Q: The target is single-stranded DNA-binding protein from Bacteroidota: MEIIGRVTKDAQVRKLKDGRELVAFSIAINDHYKTKSGEKREETTYINCSYWVNVKAAELIRKGGIVSLFGRIGLNAYKSMDGDFHAHLTFHVNAFKVIAQQKKGTAKEYQPVSAGADNDDLPF

The starting nanobody, numbered sequentially like the target, is: EVQLVESGGGLVQAGGSLRLSCAASGSLSDANVVGWYRQAPGKQRVVVASIYIGGKTDYSNSVKGRFTISRDNAKNTVYLQMNSLKPEDTAVYYCWLRDWLKEEYWGQGTQVTVSS

In silico complex, binder last:
């Protein structure tokens, strides 16, 4: 499964209590549409993303960047003490590409940057 | 890694009010739930109040209507407003957080003592 979105803040390396390390970040997916009355609307979906293959990937996943993510969508669901359900979208990233990193005031052609789940082929 | 630091505890007379604060070293927007637990002398630590990502709140029956949990994501801080305090509210109050990676974090606790 592939999803595309804008990175909301610089990715961080997280170290779990069991010693595992990952790259953690969030993306926003914007949807623009018009109502029947012609009113413009925007819907934004936020997804928490984890990349477990190479922590150096955090250096490539920057706020405002556009990324293509290959992996598996998931749902964190939990029940509160009062019986209400809460849910949050997650994405387990197997591979990613940086589609765009816009630099202010420059007109440069951006090259995609990619990483695979089984490869250490990050271009840095 | 998130560190939680509580403040605002102290001694107060019954019927009084206190506001507890919990400062987080990490972003609260990554937390699925943030809450307050308390532990009275000789008793188990029990949940008092929780606030979920999206703003939904839960309260134990013993504090409903008296306590209000809130958060300020810009300050990375969670608050517990405690009104109409009773001697049975005397406990160490702990801040607690569970993030979207299902990691749990605890503060060191702050003492609240309610005199009769």
């Amino acid at each position: 499964m592939e999803i595309i979105g804008r990175v909301t803040k610089d990715a961080q390396v997280r170290k779990l209590k069991d010693g595992r390390e990952l790259v953690a970040f969030s993306i926003a997916i914007n949807d623009h549409y018009k109502t029947k009355s012609g009113e413009k609307r925007e819907e934004t979906t936020y997804i928490n993303c984890s990349y477990w293959v190479n922590v150096k990937a955090a250096e490539l996943i920057r706020k405002g960047g556009i990324v293509s993510l290959f992996g598996r969508i998931g749902l964190n669901a939990y029940k509160s003490m009062d019986g209400d359900f809460h849910a949050h979208l997650t994405f387990h990233v197997n591979a990613f590409k940086v589609i765009a990193q816009q630099k202010k005031g420059t007109a440069k052609e951006y090259q995609p940057v990619s990483a695979g789940a089984d490869n250490d082929d990050l271009p840095f | 890694e998130v560190q939680l630091v509580e403040s605002g505890g102290g001694l107060v007379q019954a019927g009084g009010s206190l506001r507890l604060s919990c400062a987080a070293s990490g972003s609260l927007s990554d937390a699925n739930v943030v809450g307050w637990y308390r532990q009275a002398p000789g008793k188990q630590r029990v949940v008092v109040a929780s606030i979920y990502i999206g703003g939904k709140t839960d309260y134990s029956n013993s504090v409903k209507g008296r306590f209000t949990i809130s958060r300020d994501n810009a300050k990375n801080t969670v608050y517990l407003q405690m009104n109409s305090l009773k001697p049975e509210d005397t406990a160490v109050y702990y801040c607690w957080l569970r993030d979207w990676l299902k990691e749990e974090y605890w503060g060191q606790g702050t003492q609240v003592t309610v005199s009769s």

A: All structures and outcomes here are computed, with none measured by experiment.

Q: Is serine in place of the binder's Asn32, in CDR1, an upgrade?

A: No, more of a predicted sidegrade. Asparagine lies against the target's Tyr78 and makes a backbone hydrogen bond to it. Serine hydrogen-bonds to both Tyr78 and His88, but the binder's Tyr52 loses contact with Tyr78, so the changes may cancel.

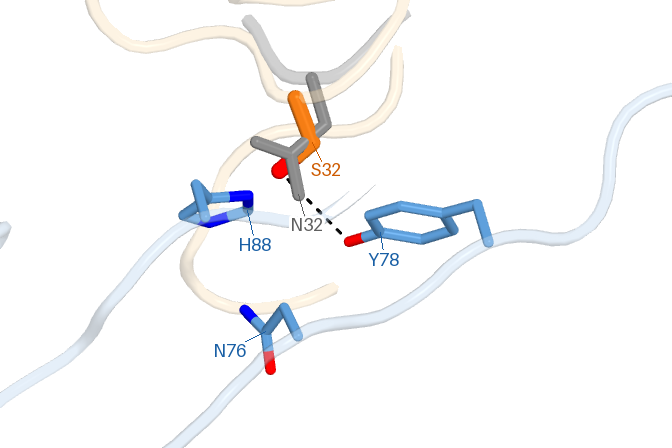
Serine in place of Asn32 near the target's Asn76, Tyr78 and His88, with old side chains gray, new ones orange and target residues blue. Each close-up shows one of several predicted models, with close polar atoms joined by dashes; the description keeps to bonds found in a majority of the models.

Q: In CDR3, do threonine in place of Asp99 and aspartate in place of Leu101 strengthen the hold?

A: No, predicted binding stays roughly level, in a different pose. The salt bridge from Asp99 to the target's Arg14 disappears. Position 101 trades the target's Leu22 for Leu16 and brings its charge near the like-charged Asp18.

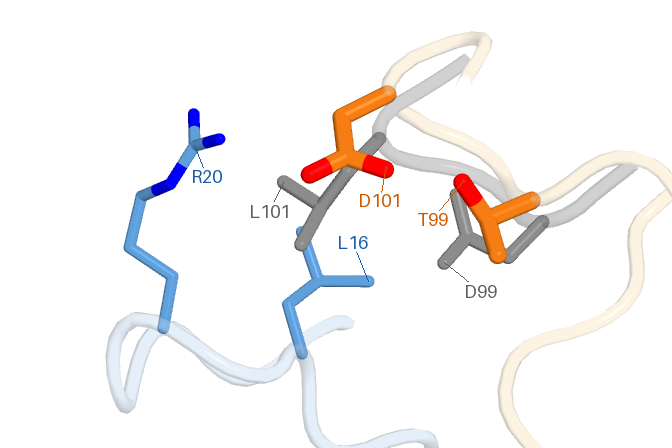
Both edits near the target's Leu16 and Arg20, with the old binder laid onto the new pose.

Q: With arginine in place of Asp30, in CDR1, is the binder stronger or weaker?

A: Weaker in the prediction, with no reliable placement on the target. Aspartate forms a salt bridge with the target's Lys9, so reversing the charge plausibly turns attraction into repulsion.

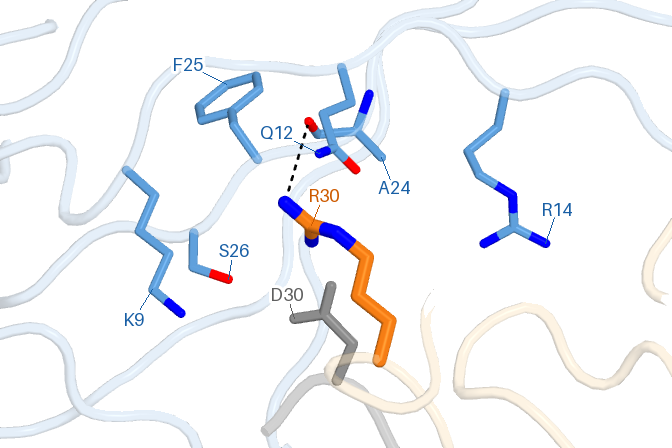
Arginine in place of Asp30, with the target's Lys9, Gln12 and Arg14.

Q: Would a variant built with phenylalanine in place of Ala31 and glutamate in place of Asp99 beat the incumbent?

A: Probably not; it is predicted to fall short, and its pose is uncertain. Ala31 in CDR1 has no steady contact, while Asp99 pairs with the target's Arg14. Either the bulky ring or the longer acid could be responsible.

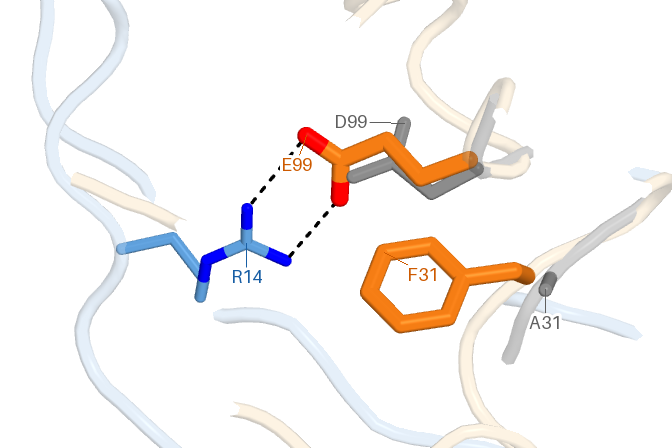
The edits to Ala31 and Asp99, with the target's Arg14.

Q: Could glycine in place of Ile53, in CDR2, weaken the interaction?

A: Unlikely; it is expected to stay similar. Removing the side chain ends its packing against the target's His88, which suggests that this nonpolar contact contributes little.

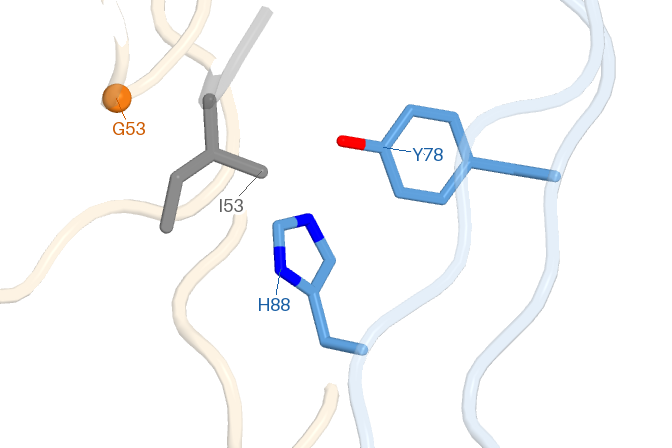
Glycine in place of Ile53, near the target's Tyr78 and His88.

Q: Is aspartate in place of Asn32 an upgrade?

A: Yes, a predicted upgrade, and it becomes the incumbent. Aspartate still rests against the target's Tyr78 and now hydrogen-bonds to both it and Asn76. A carboxylate is a strong acceptor, which may suit these donors better than asparagine or serine does. The binder's Arg98 also gains contact with Tyr78.

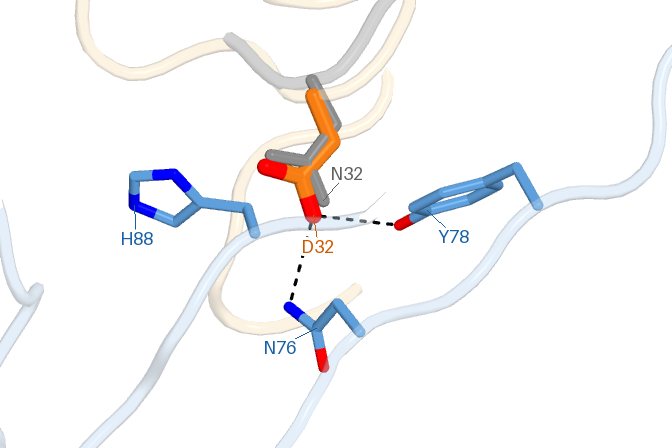
Aspartate in place of Asn32, with the target's Asn76, Tyr78 and His88.

Q: Does methionine in place of Glu103, in CDR3, strengthen the hold?

A: No, modelled binding gets weaker. Glutamate touches the target's Leu16 and hydrogen-bonds to the backbone of Lys17. Methionine packs against both but loses that bond, and added nonpolar contact apparently cannot replace an acid beside this basic stretch.

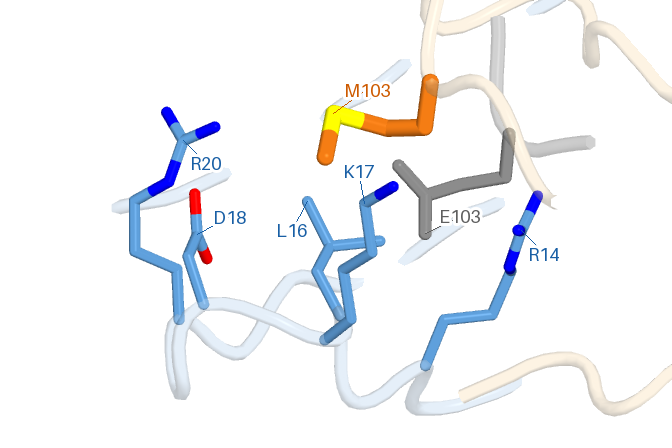
Methionine in place of Glu103, near the target's Arg14, Leu16 and Lys17.

Q: Is the binder stronger or weaker with threonine in place of Ser27 and tryptophan in place of Tyr59?

A: Neither; it is predicted to be on par. Ser27 in CDR1 has no steady contact in the incumbent, and threonine only grazes the target's Lys9. Either ring at 59, in CDR2, merely brushes the target's Met81, so both positions look peripheral.

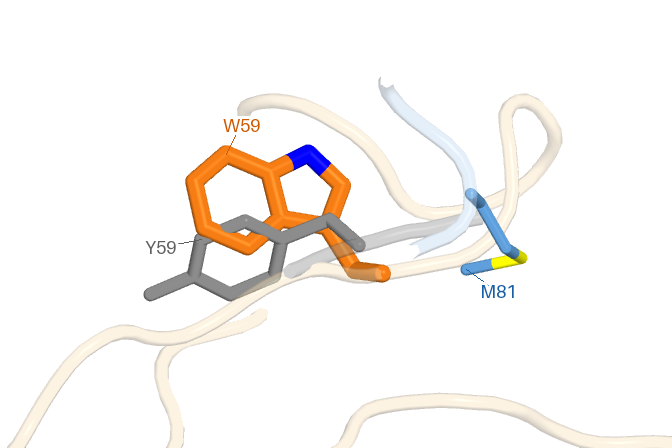
Tryptophan in place of Tyr59, beside the target's Met81.

Q: Would phenylalanine in place of Trp100, in CDR3, beat the incumbent?

A: Probably not; they are predicted to be even. Both rings cover the target's Ala24, Asn48, Cys49 and Ser50, with the same backbone hydrogen bond to Asn76. Phenylalanine adds Thr90, while the binder's Glu103 loses its contacts. Either aromatic seems adequate on this strand surface.

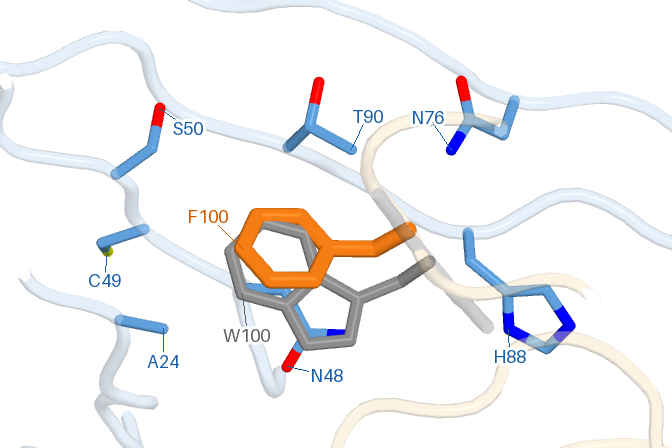
Phenylalanine in place of Trp100, with the target's Ala24, Asn48, Cys49, Ser50 and Thr90.

Q: Could arginine in place of Ile53 and methionine in place of Tyr59 weaken the interaction?

A: Unlikely; they are predicted to strengthen it, and both carry forward. Arginine keeps isoleucine's packing on the target's His88 and adds hydrogen bonds to His88 and Asn48. Methionine, like tyrosine, hardly reaches the target's Met81, though the binder's Ser60 now does. The new bonds are a plausible cause, but neither edit is tested alone.

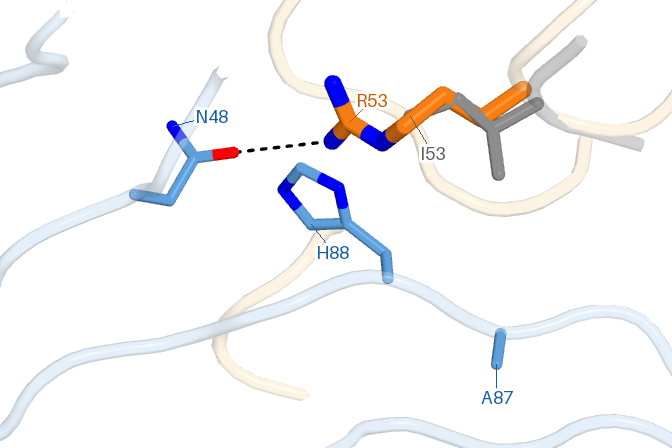
Arginine in place of Ile53, with the target's Asn48, Ala87 and His88.

Q: Is serine in place of Asp32, with isoleucine in place of Arg53, an upgrade?

A: No, a large predicted downgrade. Position 32 loses its hydrogen bonds to the target's Asn76 and Tyr78, and position 53 loses those to Asn48 and His88. Together these polar links appear important, though their shares cannot be separated.

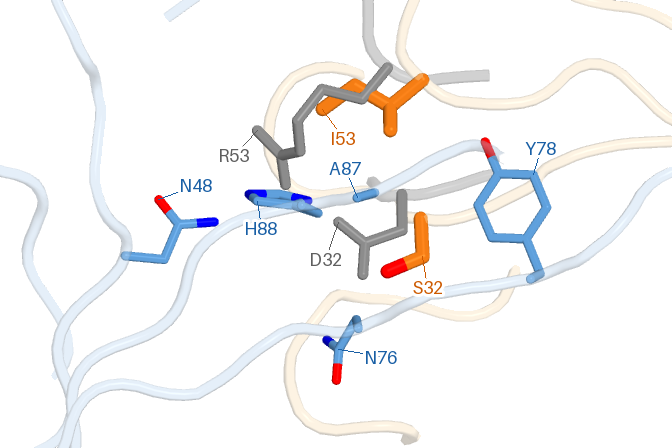
The edits to Asp32 and Arg53, with the target's Asn48, Asn76, Tyr78 and His88.

Q: Does tyrosine in place of Val33, in CDR1, strengthen the hold?

A: No, computed binding weakens. Both residues contact the target's Tyr78, but with tyrosine the binder's Arg53 loses its hydrogen bonds. The larger ring may push its neighbours out of position.

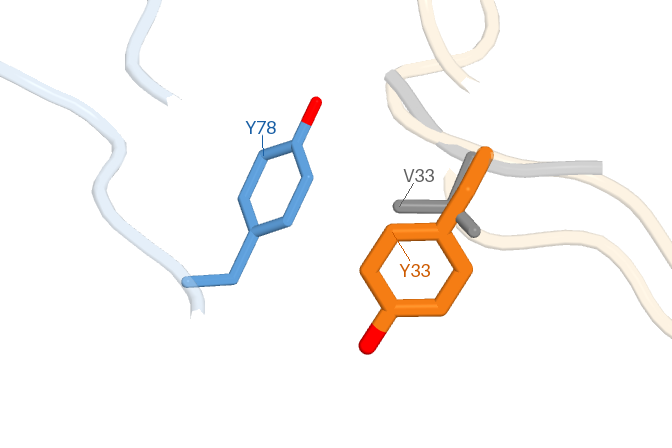
Tyrosine in place of Val33, beside the target's Tyr78.

Q: With serine in place of Tyr52, in CDR2, is the binder stronger or weaker?

A: Weaker, by prediction. Tyrosine spans the target's Tyr78, Ser80 and His86, whereas serine reaches only His86. The binder's Asp32 also stops packing against Tyr78, so the broad ring probably supports this whole patch.

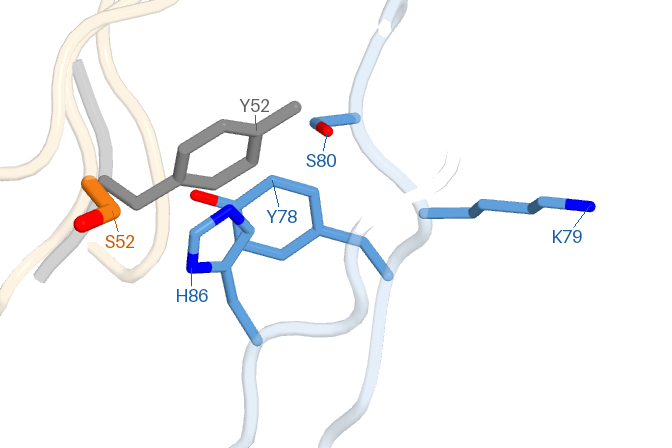
Serine in place of Tyr52, with the target's Tyr78, Ser80 and His86.

Q: Would lysine in place of Arg98, in CDR3, beat the incumbent?

A: Most likely yes, as modelled, and it becomes the incumbent. Both positive side chains lie against the target's Tyr78, and the binder's Arg53 even loses its bond to the target's Asn48. The contacts do not explain the gain.

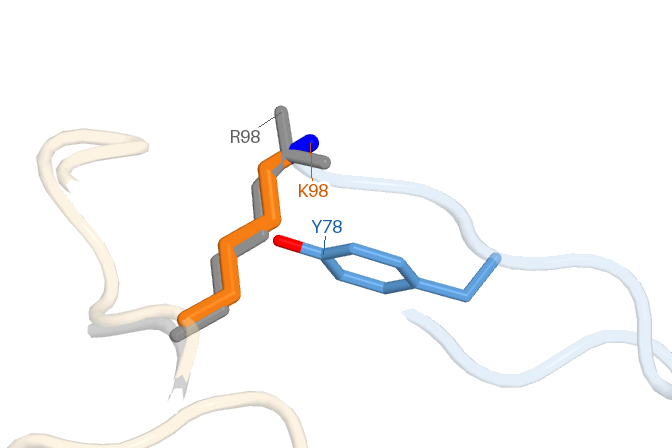
Lysine in place of Arg98, beside the target's Tyr78.

Q: Could threonine in place of Asp99, on its own, weaken the interaction?

A: Unlikely; predicted binding stays similar. The salt bridge to the target's Arg14 goes, and threonine only skims Tyr78. However, the binder's Asp30 now pairs with Arg14, perhaps compensating.

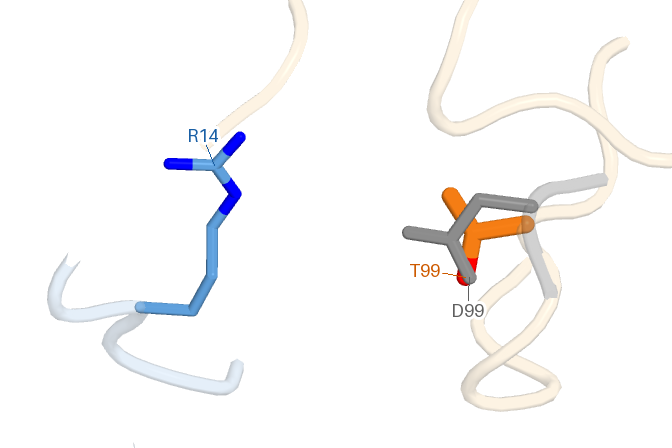
Threonine in place of Asp99, with the target's Arg14.

Q: Is serine in place of Lys56, in CDR2, an upgrade?

A: No, a sidegrade in the prediction. Lysine rests against the target's His86 and serine scarcely reaches it, so that contact seems dispensable.

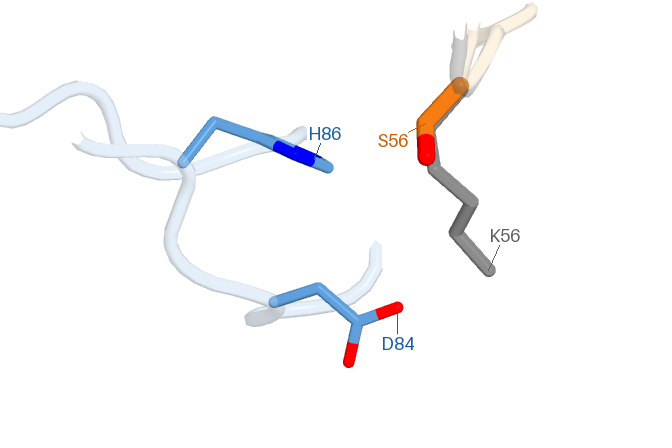
Serine in place of Lys56, near the target's Asp84 and His86.

Q: Do tyrosine in place of Asp30 and tyrosine in place of Val33 strengthen the hold?

A: No, predicted binding gets much weaker. Asp30 only grazes the target's Asn48, and its replacement brushes a wider patch, including Arg14, without settling. Tyr33 still meets the target's Tyr78, but the binder's Asp32 loses its hydrogen bond there and Lys98 its packing. Crowding is plausible, since Tyr33 was already unfavorable alone.

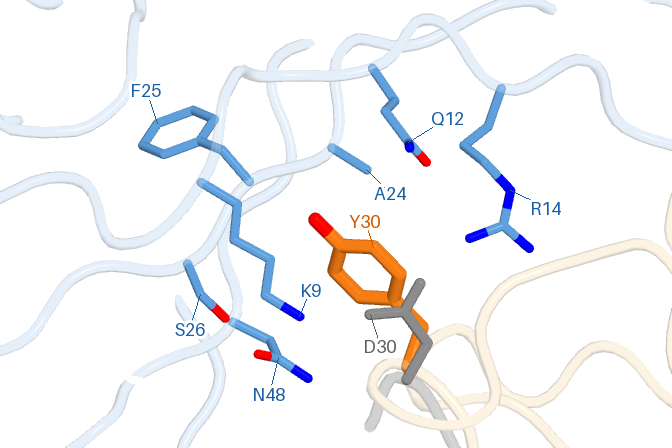
Tyrosine in place of Asp30, near the target's Gln12, Arg14, Ala24 and Asn48.

Q: Is the binder stronger or weaker with valine in place of Trp100 and arginine in place of Glu104, both in CDR3?

A: Far weaker by prediction, with no trustworthy pose. Valine is probably too small to cover tryptophan's patch around the target's Ala24 and Ser50. Glu104 makes a backbone hydrogen bond to the target's Lys17, whose charge could repel arginine. Either edit could dominate.

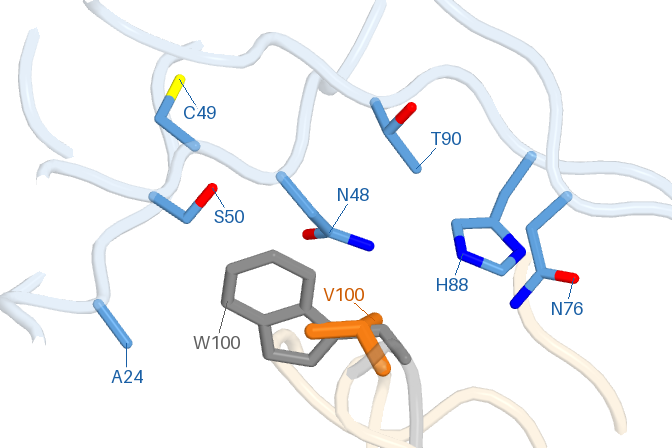
Valine in place of Trp100, with the target's Ala24, Asn48, Cys49 and Ser50.

Q: Which design is best overall?

A: The incumbent with Asp32, Arg53, Met59 and Lys98, predicted to bind far better than the start, with a confidently modelled interface: EVQLVESGGGLVQAGGSLRLSCAASGSLSDADVVGWYRQAPGKQRVVVASIYRGGKTDMSNSVKGRFTISRDNAKNTVYLQMNSLKPEDTAVYYCWLKDWLKEEYWGQGTQVTVSS

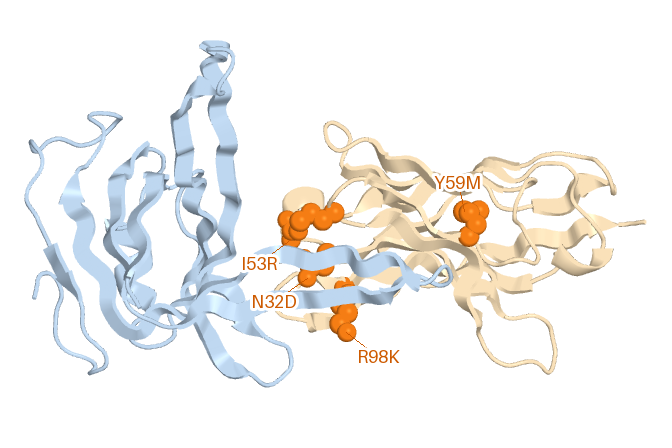
The final complex, with the target pale blue, the binder pale orange and side chains that differ from the start as orange spheres.

Q: What does this target want from a binder?

A: The predictions favor surrounding the target's Tyr78 with a hydrogen-bonding aspartate at binder position 32, a compact valine at 33, a broad tyrosine at 52 and lysine at 98. They favor arginine at 53, bonding to the target's His88, though that evidence comes paired with Met59. An aromatic at 100 covers the strands around the target's Ala24 and Ser50, and glutamate at 103 suits the backbone of its Lys17.

Binder positions 27, 56 and 59 look tolerant, as does 99 to threonine. The predictions disfavor arginine at 30, tyrosine at 33, serine at 52 and methionine at 103, and warn against shrinking 100 while making 104 positive.